Mutating an antibody Fv against a ribosomal protein acetyltransferase

The target, [ribosomal protein bS18]-alanine N-acetyltransferase from an Oscillospiraceae bacterium: MIEFVLMEKRHLDGLVKVEEECFNSGYAKNTFEKELENKIAVYFVAEEADEVLGYAGMWNICGSADIMNVGVLKKNRCMGIAQKLLFVIEDYCRRNNVFEINLEVRKSNIPARNLYKKLGYNEIDVRKGYYDGKEDAVIMKKILTGDEK

The starting antibody Fv: VH: DVQLQESGPSLVKPSQTLSLTCSVTGDKITNQGWSWIRKFPGNRLEYMGYVVSEERPYYNPSLKSRISITRDTSKNQYYLDLNSVTTEDTATYYCANHDMEYWGQGTLVTVSA VL: DIVLTQSPATLSVTPGNSVSLSCRASQSVYQALHWYQQKSHESPRLLIKFASTRMSGIPSRFSGSGSGTDFTLSINSVETEDFGMYFCQQVAESPMTFGGGTKLEIK

Modelled complex:
């Protein structure tokens, strides 16, 4: 059974492995250690039998949450883990007076953009050359106070 | 291309209510939070508050009893009302999105008898 | 409220030289600090978010560093269009607050 829990020190080695696989310039282990002490940061880990399968992290910026990273090991993709991590973050945000969630996604990543739209995110802006000066980012927001009201 | 523009009176008498409008084009106001910021003579900036919906305005505690920030989604506008103004409320008032990446041009409001 | 102290209040520089602007917070704001430029008769312009992330369209001569309580905005090889006011803002704790500003002017 996959559990979704807050990041703890015991997860750090597994998180580094996820970051190394998912991102060319991933976090060093000491970066995750700093995030454990960062009071504005909230990270959730997907784990099964003490193995880290993926994670998602955010910063709560005065009621506006910025998704920092979402990473899922290649062997665990297409199992809905990323979607469940985003649901867990959203549930946390609603309980902690967060009114919006922000993320950036590569313009070319149509599957991710479609997933985020299904989850209630709206595309609100494009940041030119955001990824290494070569690829634009689509900025997406989900408003938590206007949900189906 | 989100654009914001403030409008309203440039002169308000003490004890009156300062009322400003921010008109937003290029996006629907329901898609983000929207803020008011003011800049006093002498270059001091003050974050005044934001609105997302009528259920969740935020107001700076220093202004809480005097400030109201509201919106009208049909006009794509949001508003600042600041009650019981004094000469110390003389400032340039800016509207901006909550991330403060998009700002209006600013409008100077002078509070004088 | 978190107080942000910017220094120096005024910085005179010859174009082509490099400068550093300081912002010190009264308590840790982690990385939740932004930098703005405001030229005469213009609205503030967001340069750097979260201490070090340069906004799209901002020249690479601008960079931000620091965390916790001490933050620096660096401008390599200042150009004539860079003169104006620079403000820091903390976004870690409500109410969000701004520093008093540094005026960058031609020497």
């Amino acid at each position: 059974m996959i559990e979704f829990v807050l990041m703890e020190k015991r997860h750090l080695d597994g998180l580094v492995k996820v970051e190394e696989e998912c991102f060319n310039s991933g976090y060093a282990k000491n970066t995750f250690e700093k995030e454990l002490e960062n009071k504005i940061a909230v990270y959730f880990v997907a784990e099964e039998a003490d193995e880290v399968l993926g994670y998602a992290g955010m910063w709560n910026i005065c009621g506006s949450a910025d998704i920092m990273n979402v990473g899922v090991l290649k062997k665990n993709r297409c199992m809905g883990i990323a979607q469940k991590l985003l649901f867990v973050i959203e549930d946390y945000c609603r309980r902690n007076n967060v009114f919006e969630i922000n993320l950036e996604v590569r313009k070319s990543n149509i599957p991710a953009r479609n997933l985020y739209k299904k989850l209630g995110y709206n595309e609100i802006d494009v940041r030119k050359g955001y990824y290494d000066g070569k690829e634009d980012a689509v900025i997406m927001k989900k408003i938590l106070t206007g949900d189906e009201k | 291309d989100v654009q914001l523009q403030e409008s309203g009176p440039s002169l308000v008498k003490p004890s009156q209510t300062l009322s400003l409008t921010c008109s937003v084009t290029g996006d629907k106001i329901t898609n983000q939070g929207w803020s008011w910021i003011r800049k006093f003579p002498g270059n001091r900036l003050e974050y005044m508050g934001y609105v997302v919906s009528e259920e969740r305005p935020y107001y700076n505690p220093s202004l809480k009893s005097r400030i109201s920030i509201t919106r009208d989604t049909s006009k794509n506008q949001y508003y600042l009302d600041l009650n019981s103004v004094t000469t110390e409320d003389t400032a340039t008032y800016y509207c901006a999105n909550h991330d403060m990446e998009y700002w209006g041009q600013g409008t100077l409001v002078t509070v004088s008898a | 409220d978190i107080v942000l102290t910017q220094s120096p209040a005024t910085l005179s520089v010859t174009p082509g030289n490099s400068v550093s602007l300081s912002c010190r917070a009264s308590q840790s704001v982690y990385q939740a600090l932004h930098w703005y430029q405001q030229k005469s008769h213009e609205s503030p312009r967001l340069l750097i978010k979260f201490a070090s992330t340069r906004m799209s369209g901002i020249p690479s001569r601008f960079s931000g560093s620091g965390s916790g309580t001490d933050f620096t905005l660096s401008i390599n090889s200042v150009e004539t269009e860079d003169f104006g006011m620079y403000f820091c803002q903390q976004v870690a704790e409500s109410p969000m607050t701004f520093g008093g500003g540094t005026k960058l002017e031609i020497k």

The site lay mostly on strands and loops of the target. The light chain covered Asn38 to Ile40, Trp59, Ile61 and Cys62, while the heavy chain covered Phe99 and Ile143 and formed salt bridges with Arg127 and Lys141. Antibody residues carry the prefix H: or L:, target residues carry none, and numbering is sequential along each chain. All structures and binding outcomes here were predicted from modelled interfaces, not measured.

With L:p.Tyr30Pro and L:p.Val91Asp, the first mutant was predicted to bind about as strongly as the starting design. Proline in CDR-L1 still rested against Asn38, Lys39 and Ile40, and aspartate in CDR-L3 still lay against Ile61. New polar contacts with Lys39 may have offset losses at Asn97 and Glu104. Neither mutation was kept.

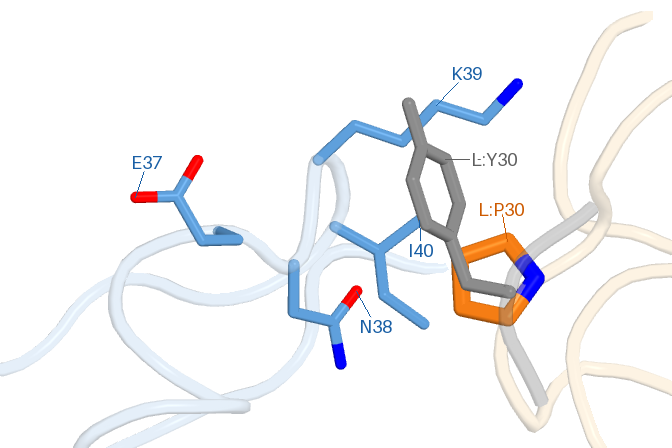
L:p.Tyr30Pro beside Asn38, Lys39 and Ile40, with the old side chain in gray, the new one in orange and target residues in blue. The close-ups each come from a single predicted structure, whose polar contacts are dashed; a bond that most other predictions lack is treated as absent in the text.

H:p.Arg56Thr, in CDR-H2, was expected to raise affinity. Arginine had lain against Asn97 and hydrogen-bonded to its backbone, whereas threonine touched Thr145. A short, uncharged side chain may have settled more easily here than a long, flexible one, even at the price of a hydrogen bond. This became the best design so far.

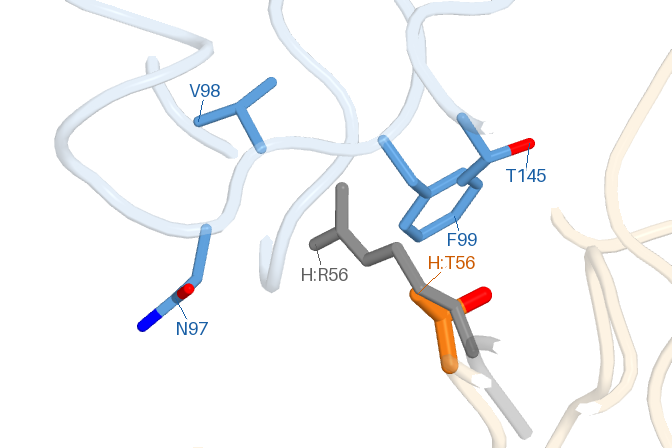
H:p.Arg56Thr with Asn97, Phe99 and Thr145.

With H:p.Gly33Arg and L:p.Phe50Trp, predicted binding came out far weaker than for the best design so far. The glycine backbone had hydrogen-bonded to Glu100, and the phenylalanine had sat against Trp59, Ile61 and Asp66. The mutant could not be placed reliably on the target, so its contacts were unknown. Both side chains grew, making crowding a plausible cause, and both mutations were dropped.

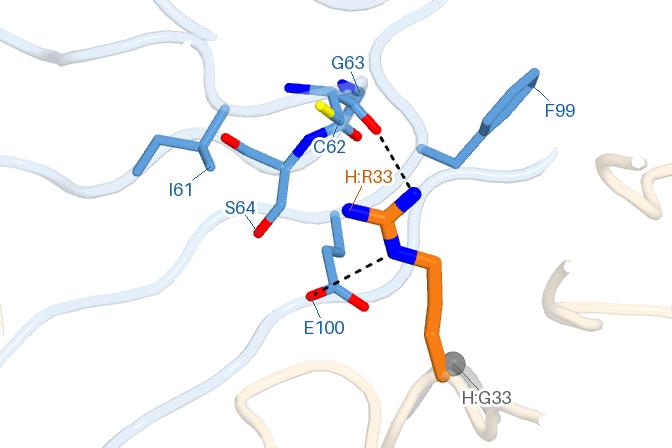
H:p.Gly33Arg with Cys62, Ser64, Phe99 and Glu100.

Given H:p.Asn31Arg and L:p.Phe50Leu, the antibody was predicted to bind more strongly. In CDR-H1, asparagine had only grazed the target, but arginine reached the Glu123 backbone with a hydrogen bond and lay along Ile124. In CDR-L2, leucine retained just the Trp59 contact. H:Ser53 gained a hydrogen bond to Thr145, while H:Gly33 lost its bond to Glu100. Longer reach at one position or less bulk at the other could have helped, and both were carried forward.

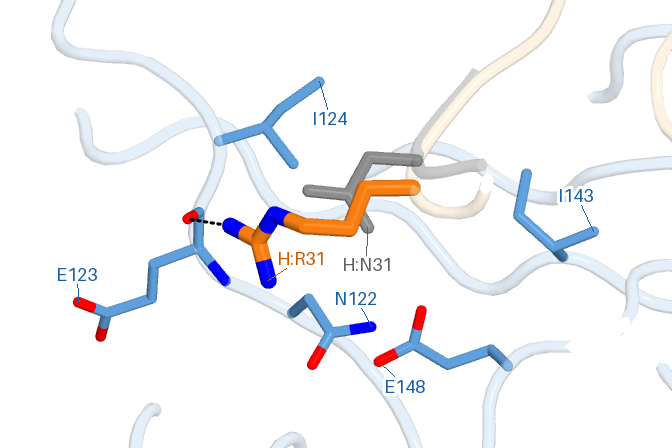
H:p.Asn31Arg with Asn122, Glu123 and Ile124.

H:p.Tyr50Met together with L:p.Gln31Val was expected to lower affinity sharply. By this stage H:Tyr50 was hydrogen-bonded to the Cys62 backbone. Methionine, which has no hydroxyl, touched Phe99 instead. Valine stayed against Trp59 as glutamine had, but the salt bridge from H:Asp99 to Lys141 and the contact of L:Tyr30 with Ile40 disappeared. The damage spanned both chains and could not be assigned to one mutation, so the pair was discarded.

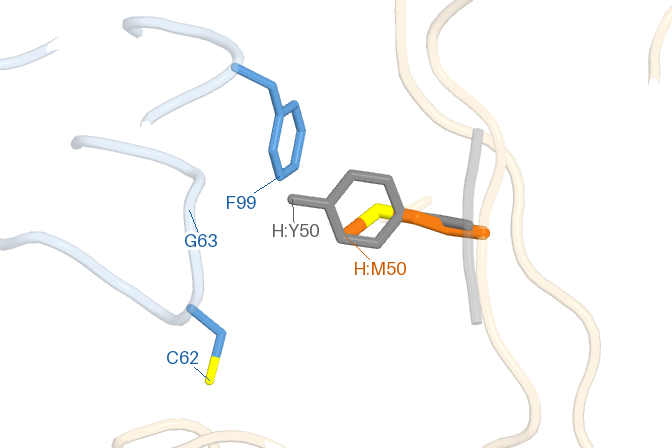
H:p.Tyr50Met with Cys62, Gly63 and Phe99.

With H:p.His98Val and H:p.Asp99His in CDR-H3, modelled binding came out weaker. Valine leaned on Phe99, where histidine had only brushed Ser64 and Glu100. At H:99, hydrogen bonds to Glu100 and Lys141 replaced a repulsion from the former and a salt bridge with the latter. The exchange looked reasonable locally, but H:Gln32 left Lys141 and H:Ser53 lost its bond to Thr145, which may have outweighed it. Neither mutation was retained.

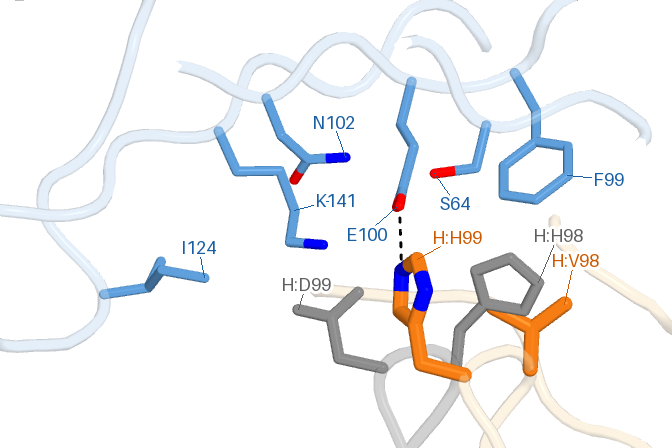
H:p.Asp99His and H:p.His98Val with Phe99, Glu100 and Lys141.

Carrying H:p.Glu55Lys alone, the antibody was predicted to bind less strongly. Glutamate had scarcely reached Thr145, and lysine found no lasting partner. The hydrogen bond from nearby H:Ser53 to Thr145 was lost, suggesting that the charge reversal acted indirectly on CDR-H2. Glutamate stayed.

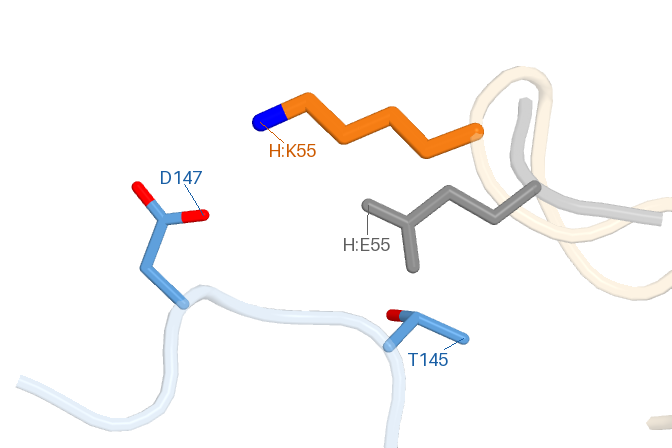
H:p.Glu55Lys with Thr145 and Asp147.

The pair H:p.Gly33Ile and L:p.Gln31Ala was expected to increase affinity. Glycine had by now hardly touched Glu100, whereas isoleucine packed against both Phe99 and Glu100, apparently filling a gap with nonpolar surface. Alanine preserved the Trp59 contact with less bulk. H:His98 gained a hydrogen bond to the Cys62 backbone, and L:Lys49 a salt bridge with Asp66. H:Arg31 traded its Glu123 bond for contact with Asn122, and H:Ser53 released Thr145. The two mutations shared the credit and entered the best design so far.

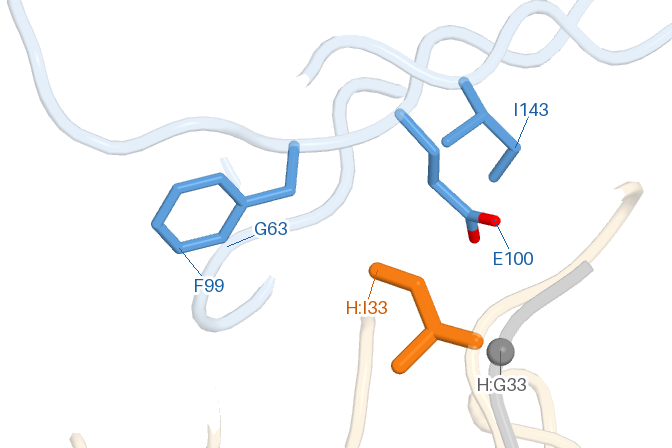
H:p.Gly33Ile with Gly63, Phe99, Glu100 and Ile143.

With H:p.Ser53Thr and L:p.Ser94His, computed binding came out about equal to that of the best design so far. Threonine reached Thr145, where serine no longer had a stable contact. Histidine in CDR-L3 turned a glancing contact with Cys62 into packing and a hydrogen bond to its backbone. The contacts did not explain the lack of a gain, and neither mutation was adopted.

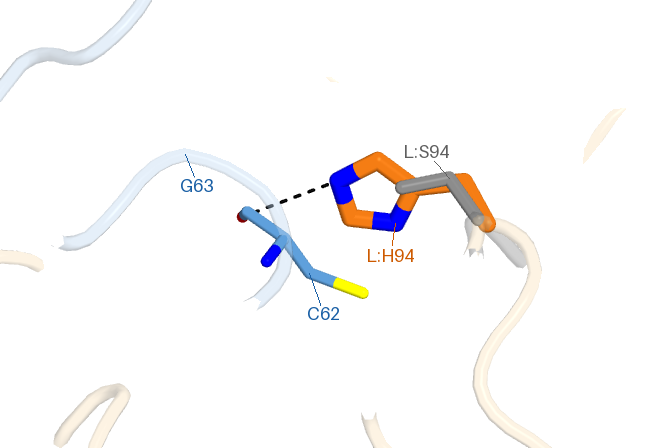
L:p.Ser94His with Cys62 and Gly63.

When H:p.Glu55Asp was combined with L:p.Ser94His, the antibody was predicted to bind about as strongly as before. Neither acidic side chain at H:55 engaged the target consistently. Histidine made the same Cys62 contacts again, and L:Leu50 reached Ile61. Having now brought no clear benefit with either partner, the histidine was left out, as was the aspartate.

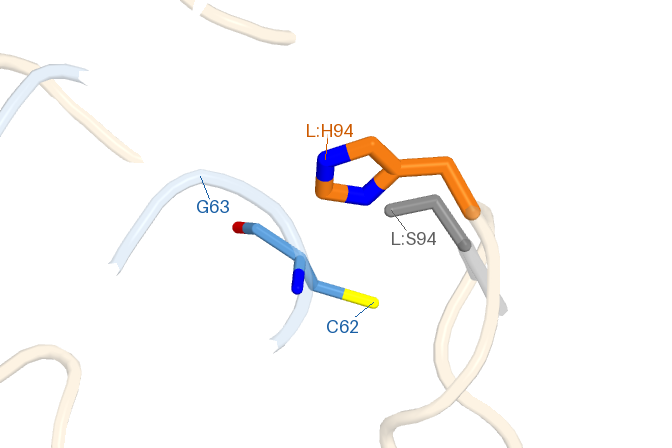
L:p.Ser94His, from the mutant also carrying H:p.Glu55Asp, with Cys62 and Gly63.

H:p.Ser53Thr with H:p.Asp99Lys was expected to leave affinity essentially intact. Threonine again touched Thr145. Aspartate had bridged to Lys141 while sitting uncomfortably near Asp66 and Glu100, and lysine instead bridged to Asp66 and lay against Asn102. L:Lys49 lost its own bridge to Asp66, so the two lysines may have competed for one carboxylate. The mutant was set aside.

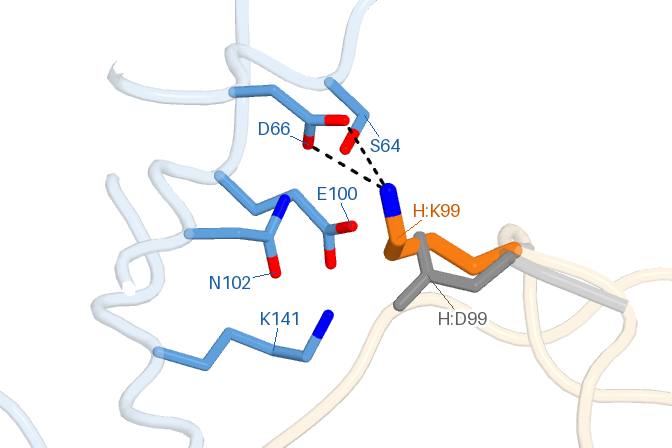
H:p.Asp99Lys with Asp66, Glu100, Asn102 and Lys141.

With H:p.Pro57Thr and H:p.Asp99Lys, predicted binding again came out about level. Neither proline nor threonine at H:57 held a contact with the target. Lysine once more took over Asp66 from L:Lys49 and gave up Lys141, supporting the inference that relief from repulsion was paid for in lost salt bridges. The best design so far was unchanged.

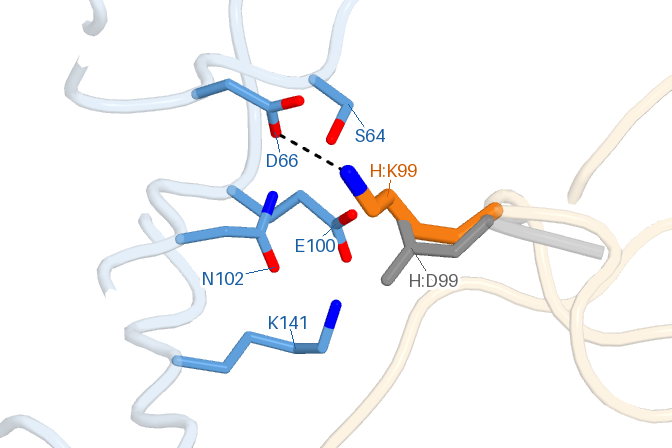
H:p.Asp99Lys, from the mutant also carrying H:p.Pro57Thr, with Asp66, Glu100, Asn102 and Lys141.

With the single mutation H:p.Arg31Pro, the antibody was predicted to bind far less strongly. Arginine had rested on Asn122, while proline met Ile143. H:Gln32 came away from Lys141, and H:Tyr102 lost its hydrogen bond to Asp125. Proline restricts the backbone and may have reshaped CDR-H1, so the drop need not have reflected the missing charge alone. Arginine was retained.

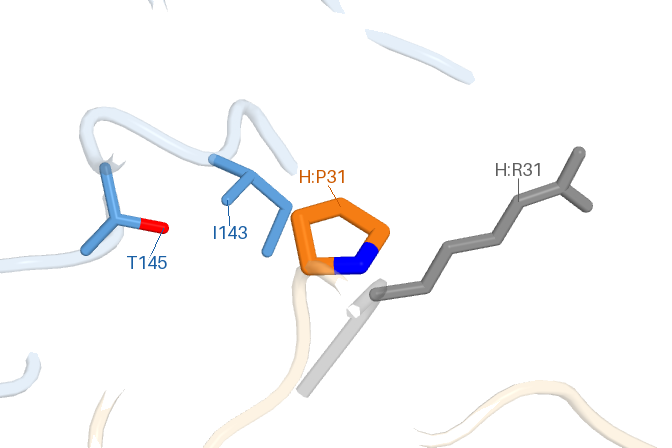
H:p.Arg31Pro with Ile143 and Thr145, showing the old binder laid onto the new pose.

L:p.Tyr30Asp with L:p.Ala31Leu was expected to lower affinity. Tyrosine had covered Asn38, Lys39 and Ile40, but aspartate reached only Asn38. Leucine touched Trp59 just as alanine had, and L:Leu50 picked up Ile61. Since proline at L:30 had preserved the loop contacts, lost nonpolar cover seemed a likelier cause than the lost aromatic ring itself, though the bulkier leucine could also have contributed. Neither was kept.

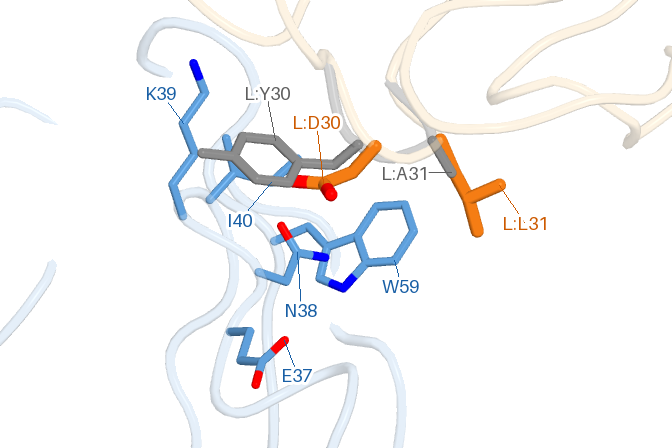
L:p.Tyr30Asp and L:p.Ala31Leu with Asn38, Lys39, Ile40 and Trp59.

The best design overall carried H:p.Asn31Arg, H:p.Gly33Ile, H:p.Arg56Thr, L:p.Gln31Ala and L:p.Phe50Leu. It had a confidently modelled interface and was predicted to bind far more strongly than the starting design.

Its sequence: VH: DVQLQESGPSLVKPSQTLSLTCSVTGDKITRQIWSWIRKFPGNRLEYMGYVVSEETPYYNPSLKSRISITRDTSKNQYYLDLNSVTTEDTATYYCANHDMEYWGQGTLVTVSA VL: DIVLTQSPATLSVTPGNSVSLSCRASQSVYAALHWYQQKSHESPRLLIKLASTRMSGIPSRFSGSGSGTDFTLSINSVETEDFGMYFCQQVAESPMTFGGGTKLEIK

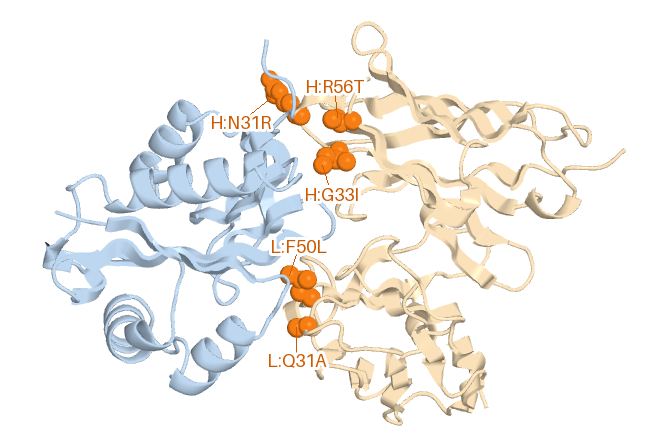
The whole final complex, with the target in pale blue, the binder in pale orange and the side chains that differ from the start as orange spheres.

For this target, the predictions favored modest side chains around two hydrophobic patches. Phe99 was covered by H:Ile33, H:Val52 and H:Thr56, while Trp59, Ile61 and Cys62 were met by L:Ala31, L:Leu50, L:Val91 and L:Met96. They also favored a long polar side chain at H:31 near Asn122, and nonpolar cover from L:30 over Asn38 to Ile40. The best model held a polar network, with H:His98 bonded to the Ile61 and Cys62 backbone, H:Asp99 to Lys141, H:Glu101 to Arg127, H:Tyr102 to Asp125, L:Lys49 to Asp66 and L:Ser56 to the Lys128 backbone.

The clearest things to avoid were proline at H:31, lysine at H:55 and a return to arginine at H:56. On evidence from pairs only, the predictions also disfavored arginine at H:33 with tryptophan at L:50, replacing H:Tyr50 or L:Tyr30 while putting something larger than alanine at L:31, and valine at H:98 with histidine at H:99. Extra contacts from H:53 or L:94 and charge reversal at H:99 offered no clear predicted gain.